# Designing a minibinder against a Vibrio RTX agglutinin

An asparagine on an exposed strand of the target offers a binder hydrogen bonds from both its backbone and its side chain. It belongs to the T1SS secreted agglutinin RTX from Vibrio, paired here with a 91-residue minibinder. All structures and binding outcomes below come from a predictive model, not from measurement.

Target sequence, possibly a single domain: MDVGTSLTESFTVTSADGTEHQIDVTVNGTEDPTIISNYQPGAVTEDTAGILTDSGSLTITDLDAGEALFNTTVTKLNNGDGQSPLGNLTIDANGNWTYTVDNSLSGVQELGDGITRDEVFQVTSIDGSVSQTIVVTITGVDGARPLSAESLEL

Starting binder: RTYDININDLRRSPKRLTAQLVIIEEEDGELYVLAVVKVELDYETGEVEYSASQRKASLSDEDLEKLVKIAARIAAENPNANSVTIELDDQ

Co-folded model of the target and the binder:
Amino acid sequence: MDVGTSLTESFTVTSADGTEHQIDVTVNGTEDPTIISNYQPGAVTEDTAGILTDSGSLTITDLDAGEALFNTTVTKLNNGDGQSPLGNLTIDANGNWTYTVDNSLSGVQELGDGITRDEVFQVTSIDGSVSQTIVVTITGVDGARPLSAESLEL
Amino acid sequence: RTYDININDLRRSPKRLTAQLVIIEEEDGELYVLAVVKVELDYETGEVEYSASQRKASLSDEDLEKLVKIAARIAAENPNANSVTIELDDQ
């Protein structure tokens, strides 16, 4: 049995002008022995601290060997405008991650009330067989408030 | 064109599925997030609702809708899938 075997389907669709288009779909990871689970997206809010932070845990298991490990190298993914994430994400080998961003950055402060910016990172299993994106959303607020010294220490 | 869509935060209830989709394209060896999408599929009606928080201008509304609807269907049918690779005919 091939572990990690993908399922592939093809579709033909017709656009409004009568042009036929082919869509090929490959479903990945359906039989992959390495499973990443327990994902929760991150969220921080402008002006709640000098350094905005969130954290979470990913679970990784190998169906054949029980426990697997994460590669601790994290890749920042550019957004659609080619901009790198403003913040940083770290992950340990067991899947505990922490995101931080400096609240004073112009990219953070320019967010209006309720306006969001997504920061996207990719992590992988140590053997490179599976990957997972982690999305942390920065939500803006109107106006700045003075930051407390205690918030800046963290 | 070829898109890799991560299916994150998949949640199922008796009436609906919700997920976060991250639509990724590789260009010149770099990975670009074309959209981060919150999607909801209503099992009773088959309706797909979604919102994209970040979107590259070159990804048309039509292509986004195709990608999101396909990914939502795949997520509903394949509980262990972690991503979908979709190739759209550019011609």
């Amino acid at each position: 049995m091939d572990v990690g075997t993908s399922l592939t389907e093809s579709f033909t669709v017709t656009s409004a002008d009568g042009t036929e288009h082919q869509i090929d779909v490959t479903v990945n990871g359906t039989e992959d022995p390495t499973i990443i689970s327990n994902y929760q997206p991150g969220a921080v809010t402008e002006d709640t601290a000098g350094i905005l932070t969130d954290s979470g845990s990913l679970t990784i298991t190998d169906l054949d060997a029980g426990e697997a490990l994460f590669n601790t190298t994290v890749t920042k993914l550019n957004n659609g405008d080619g901009q790198s994430p403003l913040g940083n994400l770290t992950i340990d080998a067991n899947g505990n991650w922490t995101y931080t961003v400096d609240n004073s950055l112009s990219g953070v402060q320019e967010l209006g009330d309720g306006i969001t910016r997504d920061e996207v990172f990719q992590v992988t299993s140590i053997d490179g067989s599976v990957s997972q994106t982690i999305v942390v959303t920065i939500t803006g607020v109107d106006g700045a408030r003075p930051l407390s010294a205690e918030s800046l220490e963290l | 064109r070829t898109y890799d869509i991560n299916i994150n935060d998949l949640r199922r209830s008796p009436k609906r599925l919700t997920a976060q989709l991250v639509i990724i394209e590789e260009e010149d060896g770099e990975l670009y997030v074309l959209a981060v999408v919150k999607v909801e599929l209503d099992y009773e009606t088959g309706e797909v609702e979604y919102s994209a928080s970040q979107r590259k201008a070159s990804l048309s509304d039509e292509d986004l809708e195709k990608l999101v609807k396909i990914a939502a269907r795949i997520a509903a049918e394949n509980p262990n899938a972690n991503s979908v690779t979709i190739e759209l005919d550019d011609q």

Each variant makes substitutions in the parent, the best binder so far.

## The central strands

What do Y32F and Q54R do to the starting binder?

Prediction: The pair is harmful in the model. On binder strand 4, Phe32 keeps Tyr32's contact with target Asn78 but loses Gly82. On strand 5, Gln54 rests against target Asp118, whereas arginine only grazes it and Arg117. Either loss could be responsible.

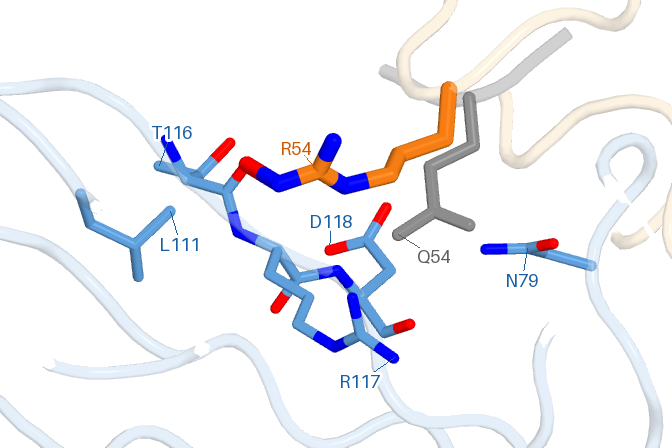
Q54R near target Arg117 and Asp118, with the old side chain gray, the new one orange and target residues blue. The close-ups each come from a single predicted structure, whose polar contacts are dashed; some don't hold up in repeat predictions, and the text doesn't count them.

How does a variant with N8S, V22L, E30H and K56Q fare?

Prediction: A large loss is predicted. The model cannot place this variant reliably, so its contacts are unknown. In the parent, binder Asn8 touches target Tyr39 and hydrogen-bonds to Gln132 and Thr133. Serine may be too short for that network, although the other substitutions could contribute.

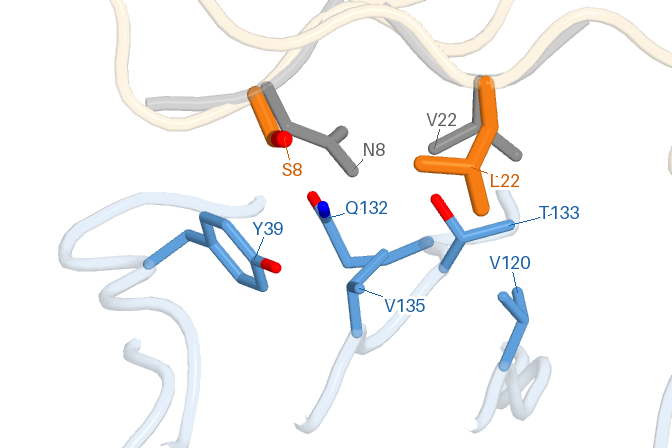
N8S and V22L, laid onto the parent's pose, near target Tyr39, Val120, Gln132 and Thr133.

## The helix and the paired strands

What follows from I70M in the helix and V84L in strand 6?

Prediction: The modelled interaction is about as strong as before. Binder Met70 adds target Phe11 to its neighbors Ile23 and Val25. Binder Leu84 reaches target Val27, but binder Ile74 and Asn78 lose it, suggesting that packing is merely redistributed.

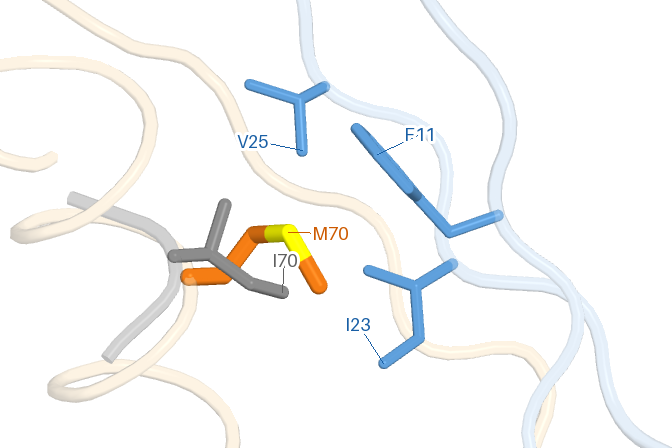
I70M beside target Phe11, Ile23 and Val25.

What is the effect of L31I with N82D?

Prediction: Together they are predicted to be harmless. Binder residue 31 loosens against target Leu77 and loses its backbone bond to target Asn78. Binder Asp82 keeps the backbone bond to target Asn28, the exposed asparagine, and meets Gly29, but brings negative charge near Asp32. New contacts from binder Tyr32 may compensate.

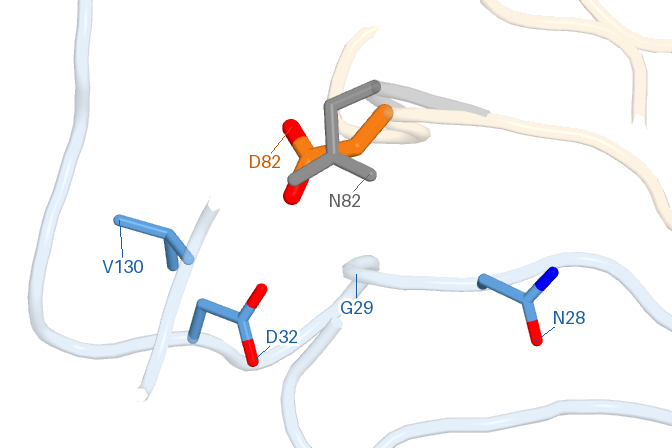
N82D among target Asn28, Gly29, Asp32 and Val130.

How do V33S and Q54E compare with the parent?

Prediction: Binding is about equally likely, by the model. Binder Ser33 preserves valine's contacts, including backbone bonds to target Asn78 and Gly80, which need no particular side chain. Binder Glu54 bonds to the backbone of target Asp118, a benefit perhaps cancelled by repulsion between the acids.

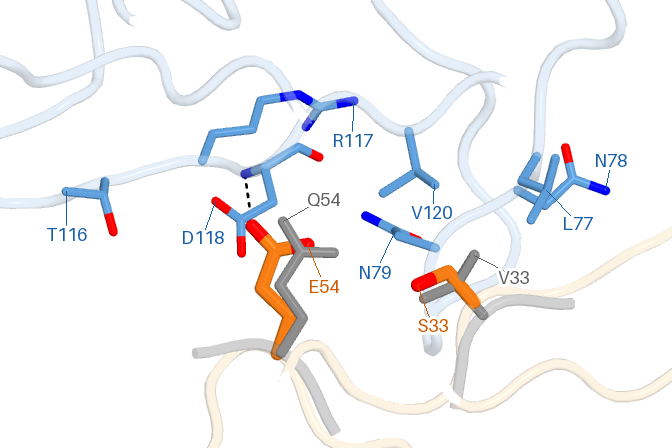
V33S and Q54E with target Leu77, Asn78, Asp118 and Val120.

## The ends of strand 6

What happens with N80S and L88E?

Prediction: There is no clear predicted gain or loss. Binder loop residue 80 still only brushes target Gly29 and Thr30. Binder Glu88 retains leucine's contact with target Ile23 and adds a hydrogen bond to His21, without evident benefit. The starting binder remains the parent.

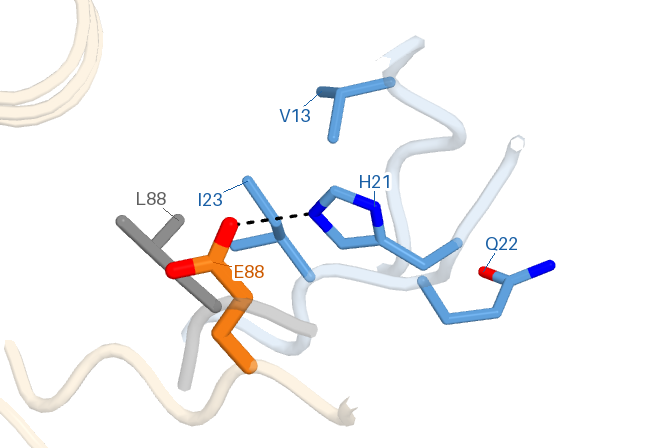
L88E beside target His21 and Ile23.

What do D9G and N82H bring?

Prediction: The modelled interaction gets stronger. Binder His82 keeps the backbone bond to target Asn28, lies against Gly29 and Val130, and hydrogen-bonds to Asp32. A ring that can donate a hydrogen bond plausibly suits this acidic corner better than aspartate does. Binder Gly9 gives up most of Asp9's contact with target Tyr39 and Pro41, and its effect cannot be separated. Both substitutions enter the new parent.

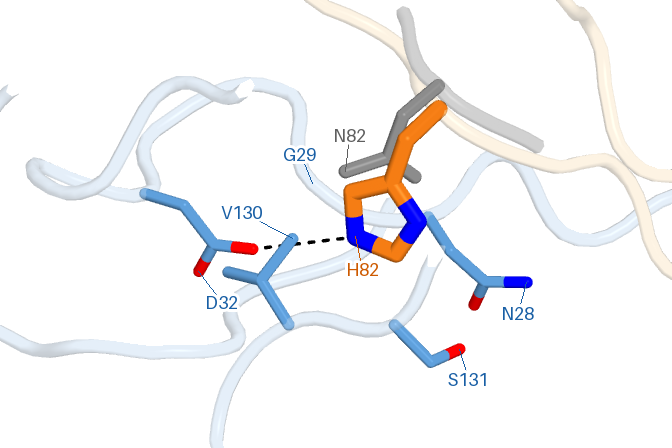
N82H among target Asn28, Gly29, Asp32 and Val130.

How does this parent respond to Q20W, S83Q, V84L and D89Y?

Prediction: The variant is less likely to bind, by the model. On binder strand 3, Trp20 lacks glutamine's hydrogen bond to target Tyr39, while binder Gln83 loses serine's side-chain bond to target Asn28. Binder Tyr89 trades target His21 for Asp24. The missing polar contacts may outweigh the new ones.

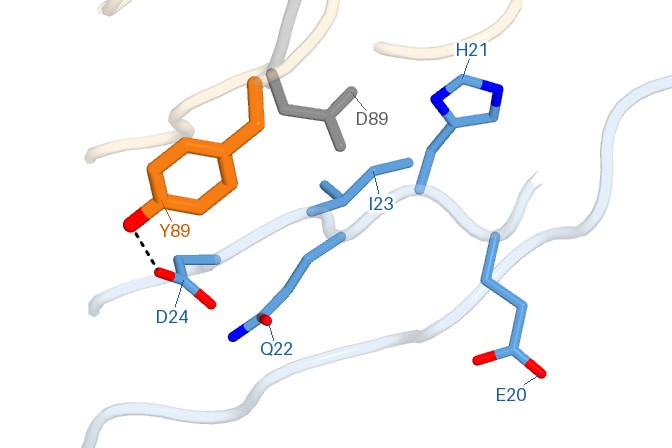
D89Y near target His21, Gln22 and Asp24.

## The helix and its neighboring strand

What comes of K66I and E77R, both in the helix?

Prediction: They are harmless in the model, and the parent is retained. Neither original residue engages the target consistently. Binder Arg77 now forms a salt bridge with target Glu9, and binder Ile66 skims target Ile23. Meanwhile binder Asp89 loses its backbone pairing with target Gln22, possibly offsetting these additions.

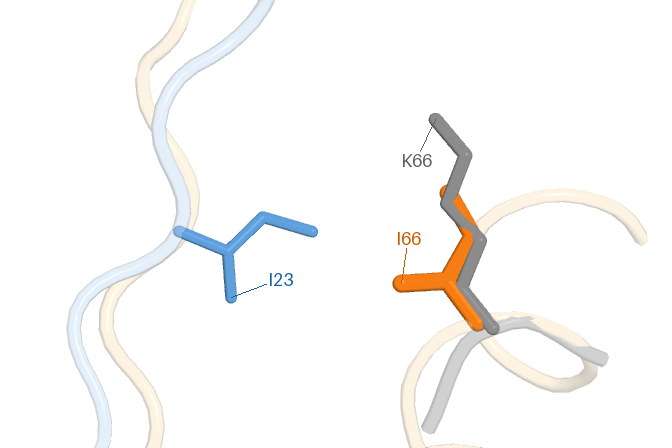
K66I near target Ile23.

Where do Q20G, R73L, S83K and L88R lead?

Prediction: The modelled interaction gets much weaker. Binder Gly20 has no side chain to reach target Tyr39 and Val135. Binder Lys83 and Thr85 are left without side-chain bonds to target Asn28, and binder Arg88 and Ile70 no longer sit firmly against target Ile23. Binder residue 73 has no lasting contact either way. Several losses probably add up.

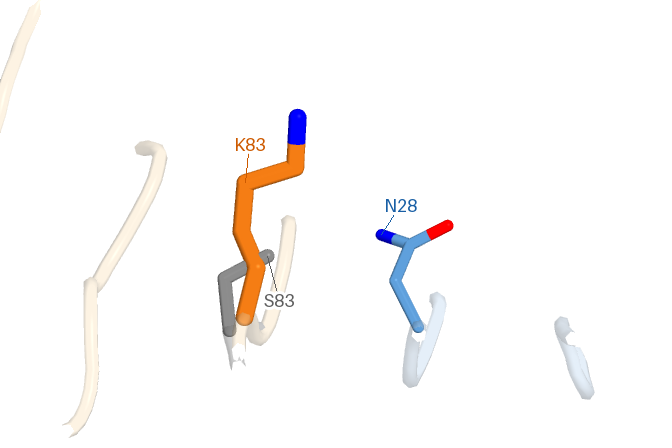
S83K beside target Asn28.

What about D4N, S83Y, V84I and E87D?

Prediction: This set is predicted to be harmful. Binder Ile84 gains contact with target Val25 and Val27, but target Asn28 loses its bonds to the binder's Ser83 hydroxyl and His82 backbone. Binder positions 4 and 87 change their contacts little. Disruption around target Asn28 is a likely cause, though no variant isolates it.

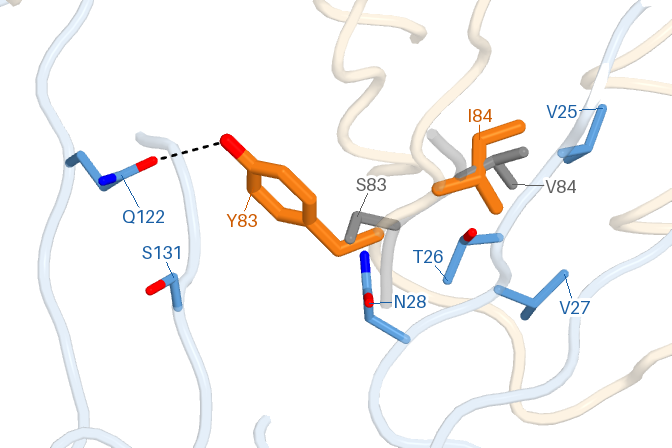
S83Y and V84I along target Val25, Val27 and Asn28.

## Around the target's aspartates

How do S53R and S58D affect the design?

Prediction: Modelled binding is essentially unchanged. On binder strand 5, Arg53 replaces serine's hydrogen bond to target Asp118 with a salt bridge and also bonds to Thr137. Binder Asp58 makes no regular contact. Binder His82 loses its bond to target Asp32, which may even the balance.

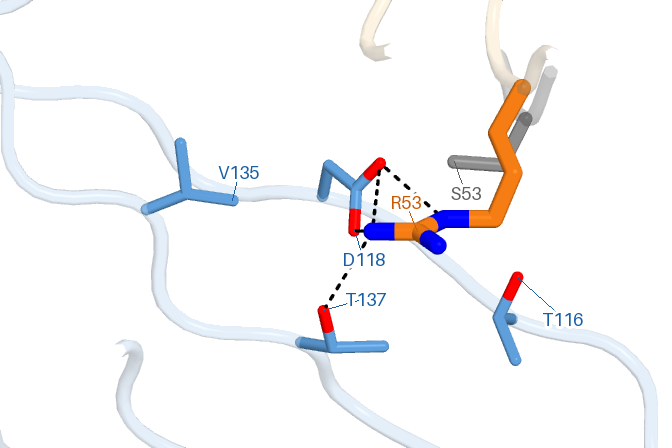
S53R near target Asp118 and Thr137.

What results from N6Q, Q20E, K38R and N80R?

Prediction: The combination is predicted to be harmless, and is not carried forward. Binder Arg80 reaches target Thr30, Glu31 and the backbone of Asp32, while binder Gln6 loses asparagine's hydrogen bond to target Thr133. Binder Glu20 keeps the bond to target Tyr39, as expected of a similarly shaped acceptor. Binder residue 38 stays out of regular contact.

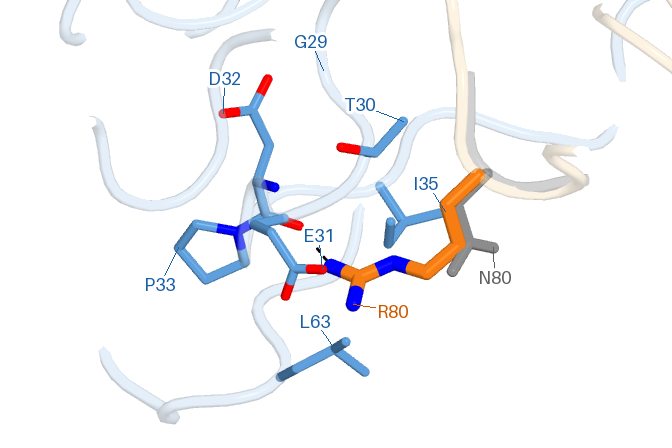
N80R beside target Thr30, Glu31 and Asp32.

## The hydrophobic strip and flanking loops

What do Y32A, A81P, I86F and L88M change?

Prediction: The result is a predicted loss. Binder Ala32 gives up tyrosine's contact with target Gly82, and adjacent binder Leu31 loses its backbone bond to target Asn78. Binder Phe86 spans target Ile23 and Val25, but binder Ile70 loses the latter, perhaps through crowding. Binder Met88 keeps leucine's contact, and binder residue 81 remains peripheral.

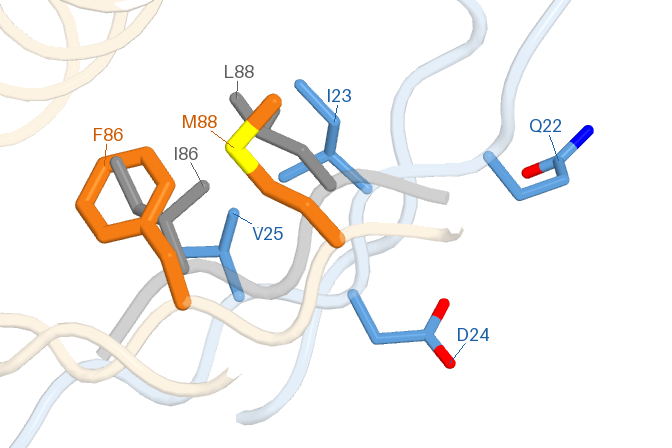
I86F and L88M near target Ile23 and Val25.

How does the parent fare with N6M, K66I, N80R and D89P?

Prediction: The set is predicted to be helpful, and all of it is kept. Binder Met6 exchanges a hydrogen bond to target Thr133 for contact across Ser131 and Thr133. Binder Arg80 again bonds to the backbone of target Asp32, and binder Ile66 brushes target Val13 and Ile23. Binder Pro89 stays against target His21 but loses aspartate's hydrogen bonds. K66I and N80R each appear earlier in neutral variants, so the gain may come from M6, P89 or the combination; the contacts do not settle it.

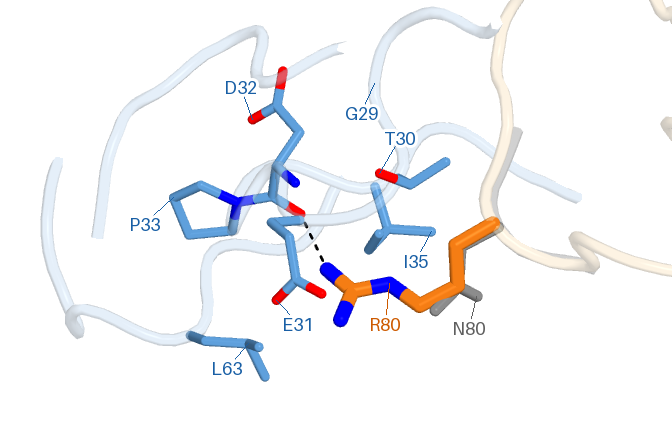
N80R with target Thr30, Asp32 and Pro33.

## What this target wants

The best design carries N6M, D9G, K66I, N80R, N82H and D89P, and by the model is far more likely to bind than the starting binder.

Its sequence: RTYDIMINGLRRSPKRLTAQLVIIEEEDGELYVLAVVKVELDYETGEVEYSASQRKASLSDEDLEILVKIAARIAAENPRAHSVTIELPDQ

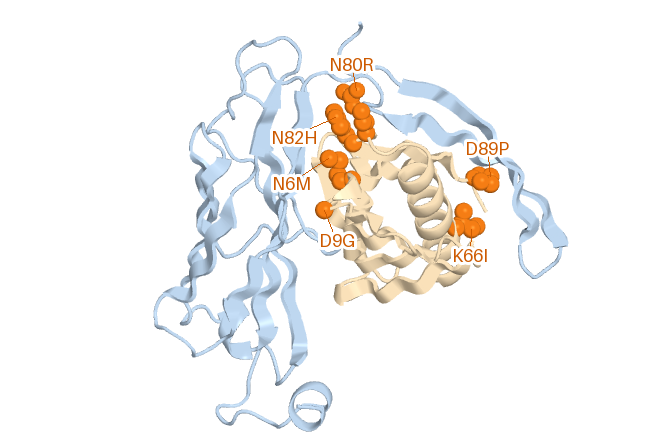
The final complex, with the target pale blue, the binder pale orange and side chains that differ from the start as orange spheres.

The predictions favor backbone pairing of binder strand 6 with target Asp24, Thr26 and Asn28, and of strand 4 with target Asn78 and Gly80. Aliphatic side chains at binder positions 70, 74, 86 and 88 cover the target's hydrophobic strip of Phe11, Ile23, Val25 and Val27.

They also favor well-fitted polar groups on the binder: Ser83 for target Asn28, Asn8 for target Gln132 and Thr133, and glutamine or glutamate at 20 for target Tyr39. Binder His82 and Arg80 near target Asp32, and binder Met6 over target Thr133, accompany predicted gains.

The predictions argue against bulky residues at binder position 83, shortening Asn8, replacing Tyr32, or removing the hydrogen bond from position 20. Added salt bridges bring no net predicted gain. Because every variant combines substitutions, each preference at a single position remains an inference.